# Editing an antibody Fv against a HicA-family toxin

The surface this antibody Fv covers is a patchwork: a helix rich in lysine and arginine, a second helical stretch bearing glutamates, and neighbouring strand and loop segments with exposed aliphatic side chains. It belongs to a HicA-family addiction module toxin from an unclassified Streptomyces, and the sequence may be just one domain of the protein.

Target sequence: MARRGTAVAGSGGNSKLGTNKETEALAKIARKQGWTVEVTGGNHLKWTPPPLDKPKKDWTDEDREKQIPEICGLTPVSVAFVKLKNRLVKKGLNPKR

Starting Fv: VH: QVQLQESGPGLVAPSQSLSITCTVSGFSLSSYDVNWVRQPPGKGLEWLGMILLLGEKVYNSALKSRLSISKDNSKSQVFLKMNSLHTDDTARYYCARDLSTAFGYWGQGTTVTVSS VL: DIVLTQSPASLSASVGETVTITCRASGNVDMSVAWYQQKQGKSPQLLVYYANELLDGVPSRFSGSGSGTQYSLKINSLQPDDFGSYYCQHDDEGTTFGGGTKLEIK

Computed backbone of the complex, before any changes:
Amino acid sequence: MARRGTAVAGSGGNSKLGTNKETEALAKIARKQGWTVEVTGGNHLKWTPPPLDKPKKDWTDEDREKQIPEICGLTPVSVAFVKLKNRLVKKGLNPKR
Amino acid sequence: QVQLQESGPGLVAPSQSLSITCTVSGFSLSSYDVNWVRQPPGKGLEWLGMILLLGEKVYNSALKSRLSISKDNSKSQVFLKMNSLHTDDTARYYCARDLSTAFGYWGQGTTVTVSS
Amino acid sequence: DIVLTQSPASLSASVGETVTITCRASGNVDMSVAWYQQKQGKSPQLLVYYANELLDGVPSRFSGSGSGTQYSLKINSLQPDDFGSYYCQHDDEGTTFGGGTKLEIK
Repeated sequence: MARRGTAVAGSGGNSKLGTNKETEALAKIARKQGWTVEVTGGNHLKWTPPPLDKPKKDWTDEDREKQIPEICGLTPVSVAFVKLKNRLVKKGLNPKR
Repeated sequence: QVQLQESGPGLVAPSQSLSITCTVSGFSLSSYDVNWVRQPPGKGLEWLGMILLLGEKVYNSALKSRLSISKDNSKSQVFLKMNSLHTDDTARYYCARDLSTAFGYWGQGTTVTVSS
Repeated sequence: DIVLTQSPASLSASVGETVTITCRASGNVDMSVAWYQQKQGKSPQLLVYYANELLDGVPSRFSGSGSGTQYSLKINSLQPDDFGSYYCQHDDEGTTFGGGTKLEIK
């Protein structure tokens, strides 16, 4: 495997991503809610929603849309961080502990 | 079903301001981001900016000094304003709703011609 | 800022042929690439997101691939309905489009 961070990389909730304080805190919140957050190749983060509690054959179009992972640069700041957070909230993340 | 529709002035004189309204249906502006994209005749797509679901704005850095994006969630409307128009601003203007990092839904676009 | 360079700028192909359109990023975009089709006089339509995820309802003869800085859209068994322009897109802090590829069907 040539890259760090794969779809199957660590379910470990506490591993550091190597990013800024705000993003590390958001990742901790997301992992507690069943999200996978991992570093991918090219210095990006991949935020995968928790699996739905129903089989894919029963997914609505909205379910499918909301299961698409979010991608951001490794160290989102300012507007990039707000954009990331809003997208995660849209997919069910509760950003308050 | 998701729909977006742009409404603009058609013809505008140079040095004046452009105002375009994007009216949306089938989704809430409190839940999705809306992007503005333009396309000059015979040319490619140029992203202008966006307004995030909570109201934060992002602009194309080359155009930022002339652009303003706003919205009214209760009216399901997003507004684009561009000041100090040039003939180069002649284009078809689109609004689009996000789908992850892409734009999953587009309006039909409205053509704006900047000419004396 | 990421710059996307599409090639070719234009091409002609016959119905039934397979074509490949490429998108090169100036830096690693790590699968954050989307592809759009735009028929003349119409709005762009999303085909592929996240480099290789086909949007529901798009014919399976379309496929996306690539990694790092190099991405491709492949169209198998061209149909008359496939002519038009194709754009790649990358989203990060803002959004960037490629310059486009015009596909003409002979």

Binder residues carry H: or L: for the heavy or light chain, and target residues have no prefix. Numbering runs sequentially along each chain, not by an antibody scheme. The basic helix spans V79 to K91, the second helical stretch includes E62, E65 and K66, and I68 to I71 lie between them in sequence. Every structure and outcome here is computed, and none has been measured.

## 1. H:L54→T

With H:L54→T, predicted affinity is essentially unchanged from the starting design. This CDR-H2 leucine only grazes N86, and threonine makes no persistent contact, so there seems to be little at stake in this pose. L:E93 also slips off A80, at no evident cost. The starting design stays.

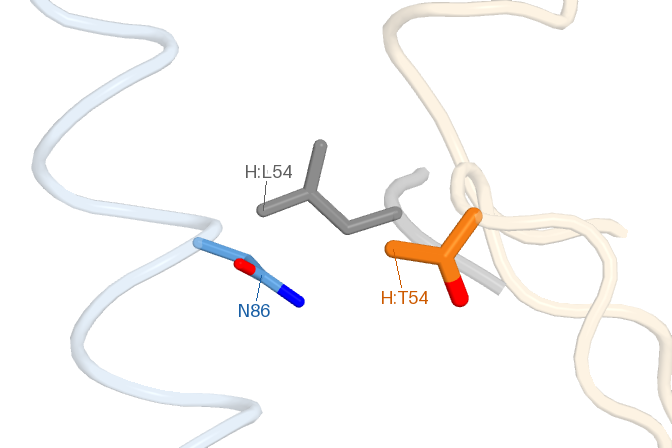
H:L54→T beside N86, with the old side chain in gray, the new one in orange and the target in blue. Dashes in these pictures mark polar contacts in a single prediction; only those that persist from model to model count as bonds in the text.

## 2. L:D30→S + L:Y50→E

The double mutant L:D30→S + L:Y50→E underperforms badly in silico. Originally, L:D30 in CDR-L1 hydrogen-bonds to T40 and rests against H44, while L:Y50 in CDR-L2 packs against I71. The mutant has no reliable pose from which to read new contacts. Replacing an aromatic ring with a carboxylate next to isoleucine is a plausible cause, but the two edits cannot be separated.

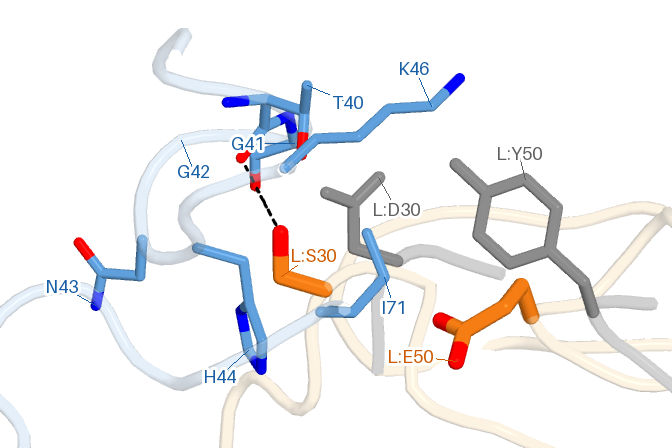
L:D30→S + L:Y50→E, with target residues including T40, H44 and I71.

## 3. L:D91→W

Predicted affinity falls with L:D91→W. The CDR-L3 aspartate forms salt bridges with K83 and R87, whereas tryptophan finds no lasting partner. Packing also disappears between H:L52 and V82, H:V58 and V79, and L:E93 and A80. I infer that the carboxylate helps seat the Fv on the basic helix, a job a bulky neutral ring cannot do.

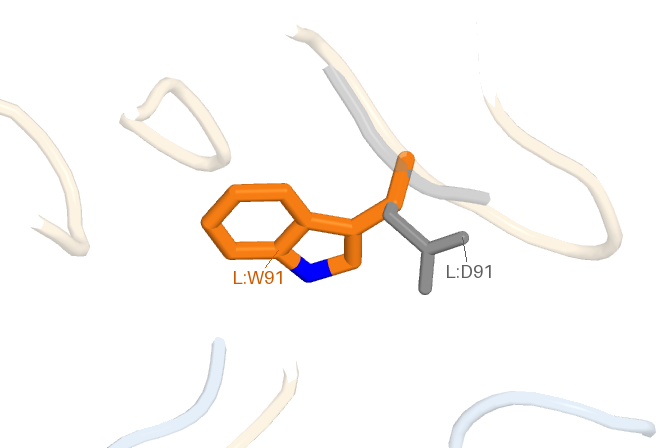
L:D91→W, with the old binder laid onto the new pose and no target residue near enough to draw.

## 4. L:D30→G

Predicted affinity rises with L:D30→G, and this mutant becomes the best design so far. The aspartate's hydrogen bond to T40 and packing on H44 give way to a backbone hydrogen bond with H44. Elsewhere, H:S100 gains a hydrogen bond to K91 and L:E93 leaves A80. Glycine may let the loop bring its main chain closer to the target. The aspartate is evidently dispensable, which casts more suspicion on L:Y50→E in mutant 2, though serine is never tested alone.

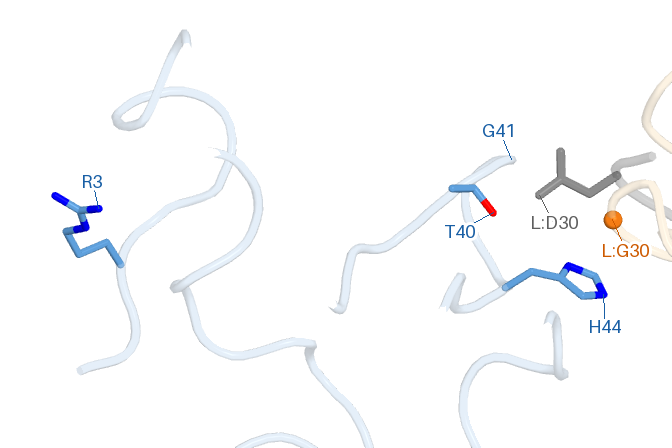
L:D30→G, with R3, T40, G41 and H44 of the target.

## 5. L:M31→I

L:M31→I is predicted to stabilize the complex, and it is carried forward with L:G30. The CDR-L1 methionine has no consistent contact, but isoleucine packs against I71. A stiffer, branched side chain probably suits this exposed hydrophobic spot on the strand. The heavy chain adjusts too: H:Y32 hydrogen-bonds to E62, H:D33 forms a salt bridge with K90, and H:L52 reaches N86. L:Y50 gives up its packing on E70.

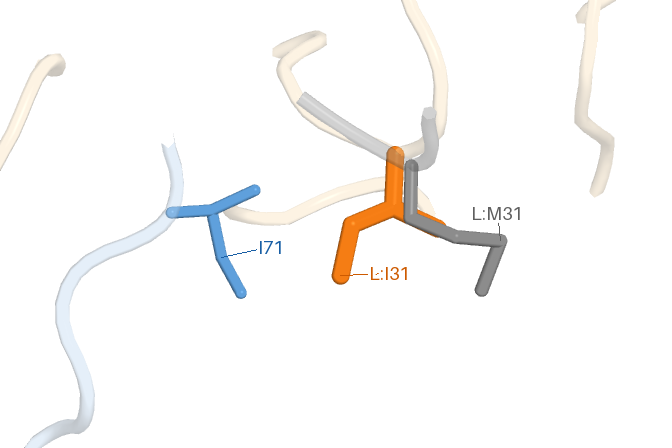
L:M31→I next to I71 of the target.

## 6. H:L52→Y

Predicted binding is much weaker for H:L52→Y than for the best design so far. This CDR-H2 leucine lies against V82, K83 and N86; tyrosine keeps the latter two but misses V82. Its neighbours suffer as well, with H:M50 coming off K83 and H:L54 losing its packing and backbone hydrogen bond to N86. A regained salt bridge from L:D91 to R87 does not compensate. The ring seems to fit poorly where leucine's shape matches the helix.

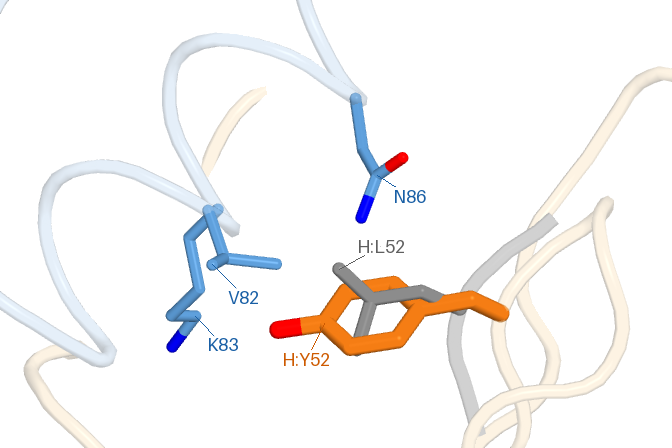
H:L52→Y against V82, K83 and N86.

## 7. H:R97→L

With H:R97→L, predicted affinity drops sharply. The arginine, at the base of CDR-H3, forms a salt bridge with E65, and the leucine mutant yields no trustworthy pose. Leucine can neither balance a carboxylate nor donate side-chain hydrogen bonds to it. The simplest reading is that this ion pair anchors the Fv, although the arginine may also support its own loop.

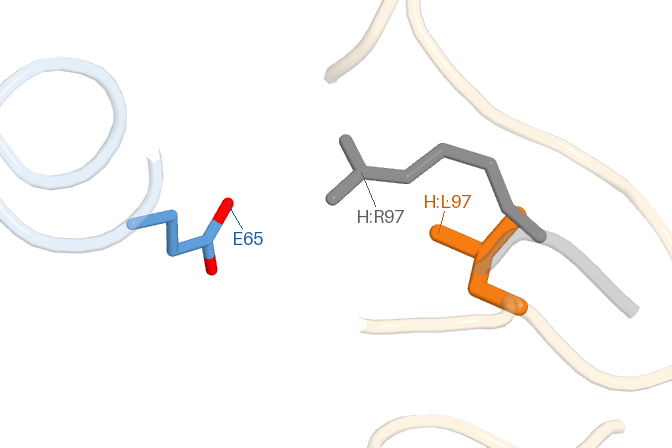
H:R97→L, with E65 of the target.

## 8. H:R97→H + L:Y49→A

H:R97→H + L:Y49→A is predicted to destabilize the complex severely. The arginine that pairs with E65 is replaced along with the framework tyrosine that packs on I68, and again no dependable pose emerges. Histidine is shorter and mostly neutral, while alanine offers little packing surface. Given mutant 7, losing arginine could be explanation enough, so the tyrosine's own worth remains unknown.

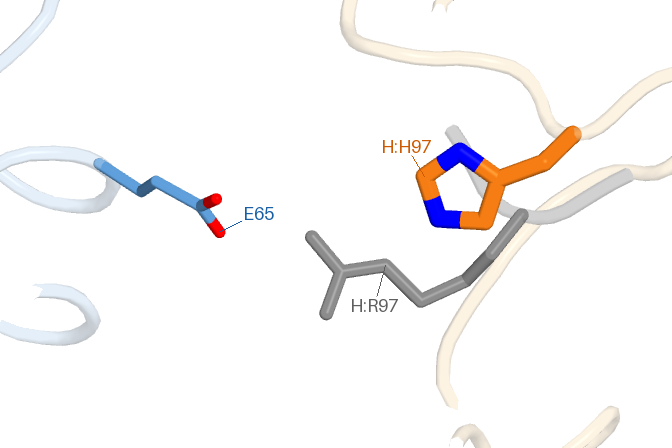
The H:R97→H edit of this pair, with E65.

## 9. L:D92→T

L:D92→T performs about as well in silico as the best design so far, which is retained. Both residues hydrogen-bond to K83 through the backbone, which probably explains why this CDR-L3 position can shed its charge. Next door, L:D91 picks up the salt bridge to R87 without a clear benefit. Adjacent aspartates can thus have quite different jobs.

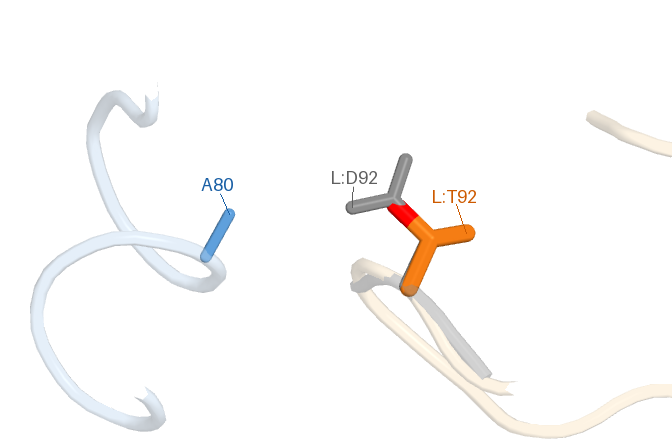
L:D92→T near A80 of the target.

## 10. H:R97→K + L:S32→R

Predicted affinity decreases with H:R97→K + L:S32→R. Lysine keeps the positive charge but scarcely reaches E65. In CDR-L1, where serine only brushes I71, the new arginine forms a salt bridge with E70, packs on I71 and hydrogen-bonds to its backbone, but also approaches the like-charged R87.

H:Y32, H:D33 and H:D98 gain hydrogen bonds, while H:L52 and H:L54 lose packing on the basic helix. Either edit could be responsible, though the result fits a need for arginine's reach and geometry at H:97.

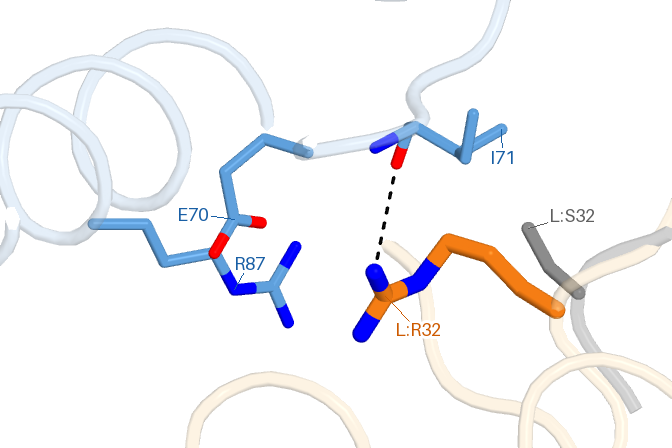
The L:S32→R edit of this pair, among E70, I71 and R87.

## 11. L:N28→S

The mutant L:N28→S underperforms in silico. By now this CDR-L1 asparagine only skims N43 and H44, and serine makes no sustained contact. The clearer change is at L:Y50, which trades packing on I68 and P69 for a hydrogen bond to E70. Such faint local contacts hardly explain the loss, so the effect may be indirect, through the shape of the loop.

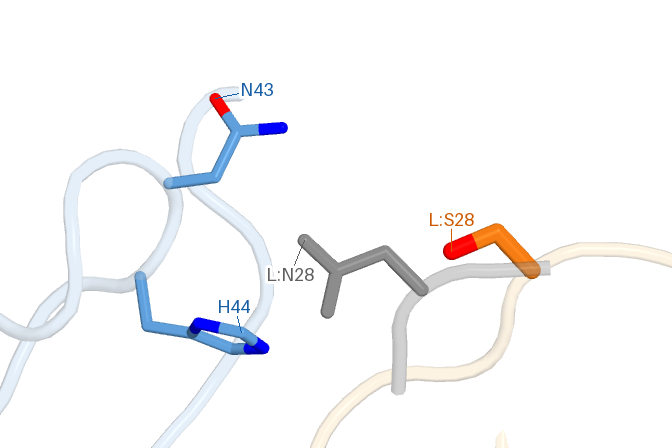
L:N28→S near N43 and H44.

## 12. L:D56→W

Predicted binding is about level after L:D56→W, and the edit is not kept. The aspartate, at the end of CDR-L2, has only a glancing contact with R64, whereas tryptophan spreads across D61, R64, E65 and I68. Meanwhile H:Y32 loses its hydrogen bond to E62, H:L52 its packing on N86, and H:L54 its backbone bond to N86. The new packing at the edge may simply be offset by these heavy-chain losses.

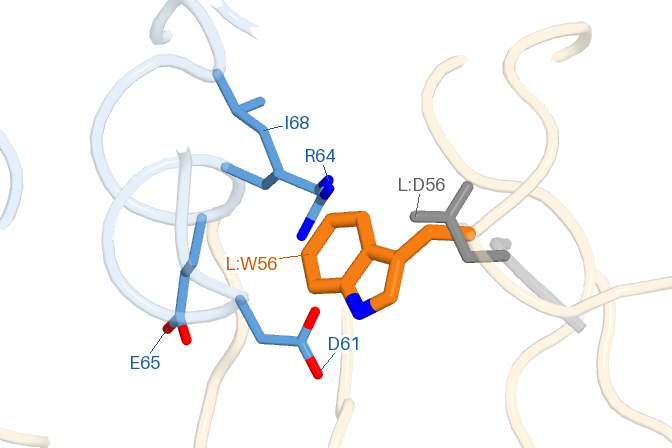
L:D56→W against D61, R64, E65 and I68.

## 13. H:L52→S + L:E93→Y

Predicted affinity falls steeply with H:L52→S + L:E93→Y. Serine gives up leucine's packing on V82, K83 and N86, keeping just a trace of contact with N86. In CDR-L3, glutamate packs on V79 and makes a backbone hydrogen bond to K83, but tyrosine merely grazes V79, A80 and K83. H:L54 also lets go of N86, and H:Y32 of E62. Both chains lose purchase on the same helix, and the blame cannot be apportioned.

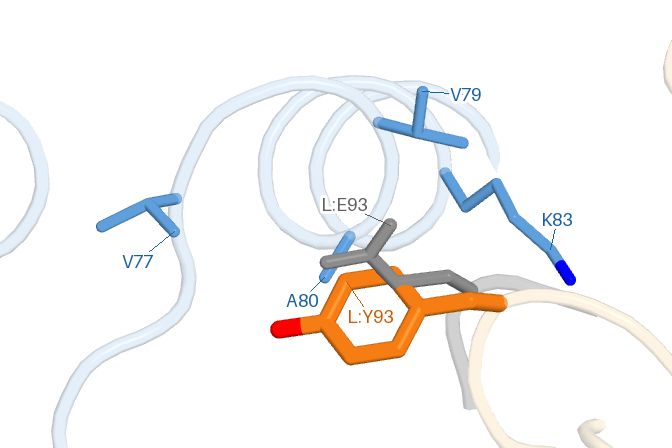
The L:E93→Y edit of this pair, with V77, V79, A80 and K83.

## 14. L:N28→R

L:N28→R gives weaker predicted binding. Arginine finds no stable partner in place of the asparagine's light touch on N43 and H44. H:D98 gains packing on K90 and L:I31 on H44, but L:Y50 again leaves I68 and P69 to hydrogen-bond with E70. A small and a large replacement produce the same shift, suggesting that asparagine helps hold the light-chain loops in position.

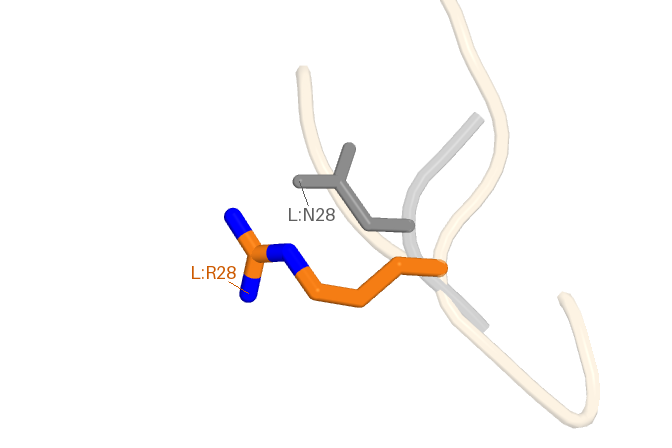
L:N28→R, with the old binder superposed on the new pose and no target residue within drawing range.

## 15. H:L54→N

With H:L54→N, predicted affinity decreases. In the best design so far, leucine packs on N86 and hydrogen-bonds to it through the backbone; asparagine makes only marginal contact with V82 and N86. H:L52 also loses those two residues, and H:Y32 its bond to E62. Threonine is tolerated in mutant 1, but there the leucine is hardly engaged. The difference could reflect either the changed background or the replacement itself.

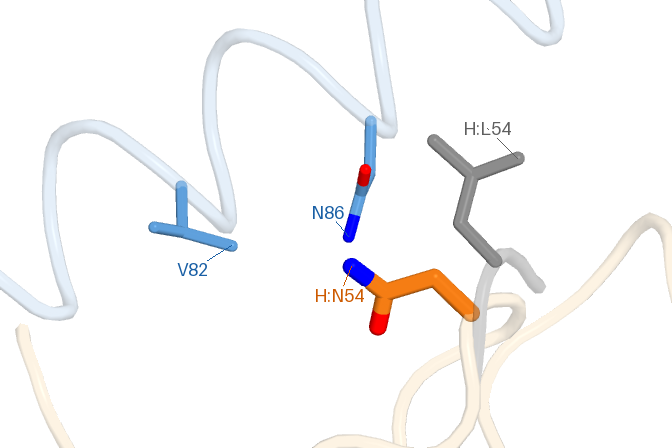
H:L54→N beside V82 and N86.

## 16. H:Y32→W + H:E56→V

H:Y32→W + H:E56→V outperforms the best design so far in silico and takes its place. In CDR-H1, tryptophan preserves tyrosine's hydrogen bond to E62 and packing on K90, and adds packing on E62 and K66. The larger ring seems well suited to the aliphatic stems of these charged residues. In CDR-H2, valine has less contact with V82 than glutamate does.

H:D33 and the H:L53 backbone gain hydrogen bonds to N86, and H:V58 reaches K83. H:L52 releases V82 and K83, and H:L54 loses its backbone bond. Tryptophan is the tempting explanation, but neither edit is tested alone.

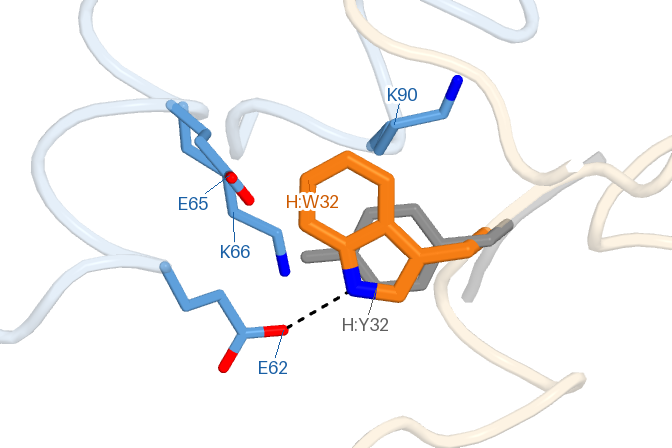
The H:Y32→W edit of this pair, with E62, E65, K66 and K90.

## 17. H:S31→G + H:D33→L

Predicted affinity hardly moves with H:S31→G + H:D33→L, so both CDR-H1 edits are left behind. Serine lightly touches K66 and K90, and glycine only K90. Leucine forfeits the aspartate's hydrogen bond to N86 and salt bridge with K90, and just brushes R87.

H:W32 loses its bond to E62 and H:Y105 its packing on E65, but new packing joins H:W32 to E65, H:L53 to V89 and H:D98 to K90. These gains may balance the losses, and H:D98 offers K90 another carboxylate.

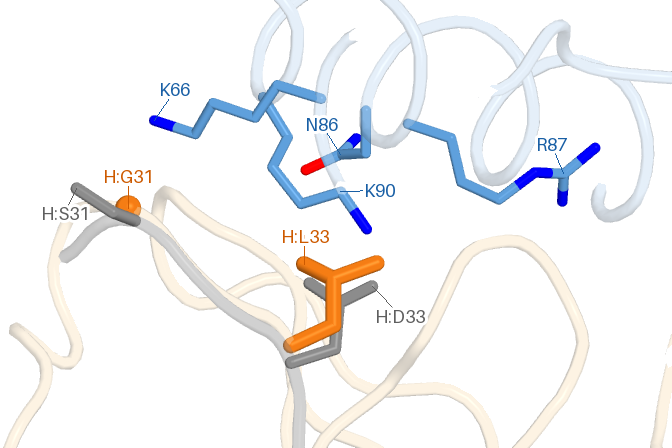
H:S31→G + H:D33→L, with K66, N86, R87 and K90.

## The best design overall

Mutant 16 is the best overall, carrying L:D30→G + L:M31→I + H:Y32→W + H:E56→V. Its predicted binding is far stronger than that of the starting Fv, and its interface is modelled with confidence.

Final Fv: VH: QVQLQESGPGLVAPSQSLSITCTVSGFSLSSWDVNWVRQPPGKGLEWLGMILLLGVKVYNSALKSRLSISKDNSKSQVFLKMNSLHTDDTARYYCARDLSTAFGYWGQGTTVTVSS VL: DIVLTQSPASLSASVGETVTITCRASGNVGISVAWYQQKQGKSPQLLVYYANELLDGVPSRFSGSGSGTQYSLKINSLQPDDFGSYYCQHDDEGTTFGGGTKLEIK

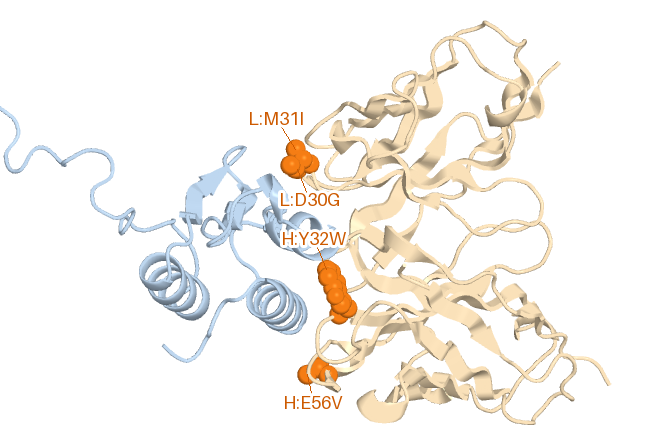
The final complex, with the target in pale blue, the binder in pale orange and side chains that differ from the start as orange spheres.

## What this target wants

The predictions favor well-placed charge: arginine at H:97 for E65 and aspartate at L:91 for K83. K90 pairs with H:D33 and H:D98, though H:D33 appears replaceable. L:D92 acts through its backbone and tolerates threonine.

Around these charges, they favor close-fitting packing. That means isoleucine at L:31 against I71, tyrosines at L:49 and L:50 along I68 to I71, and leucines at H:52 to H:54 beside the basic helix. Glycine suits L:30, and tryptophan at H:32, tested only together with H:V56, spans E62, K66 and K90.

They argue against replacing H:R97, putting bulk in place of the L:91 carboxylate, or making H:52 aromatic. L:N28 is also best left alone despite its slight contact. Extra contacts at the edge, as with L:W56, bring no predicted gain when others loosen in exchange.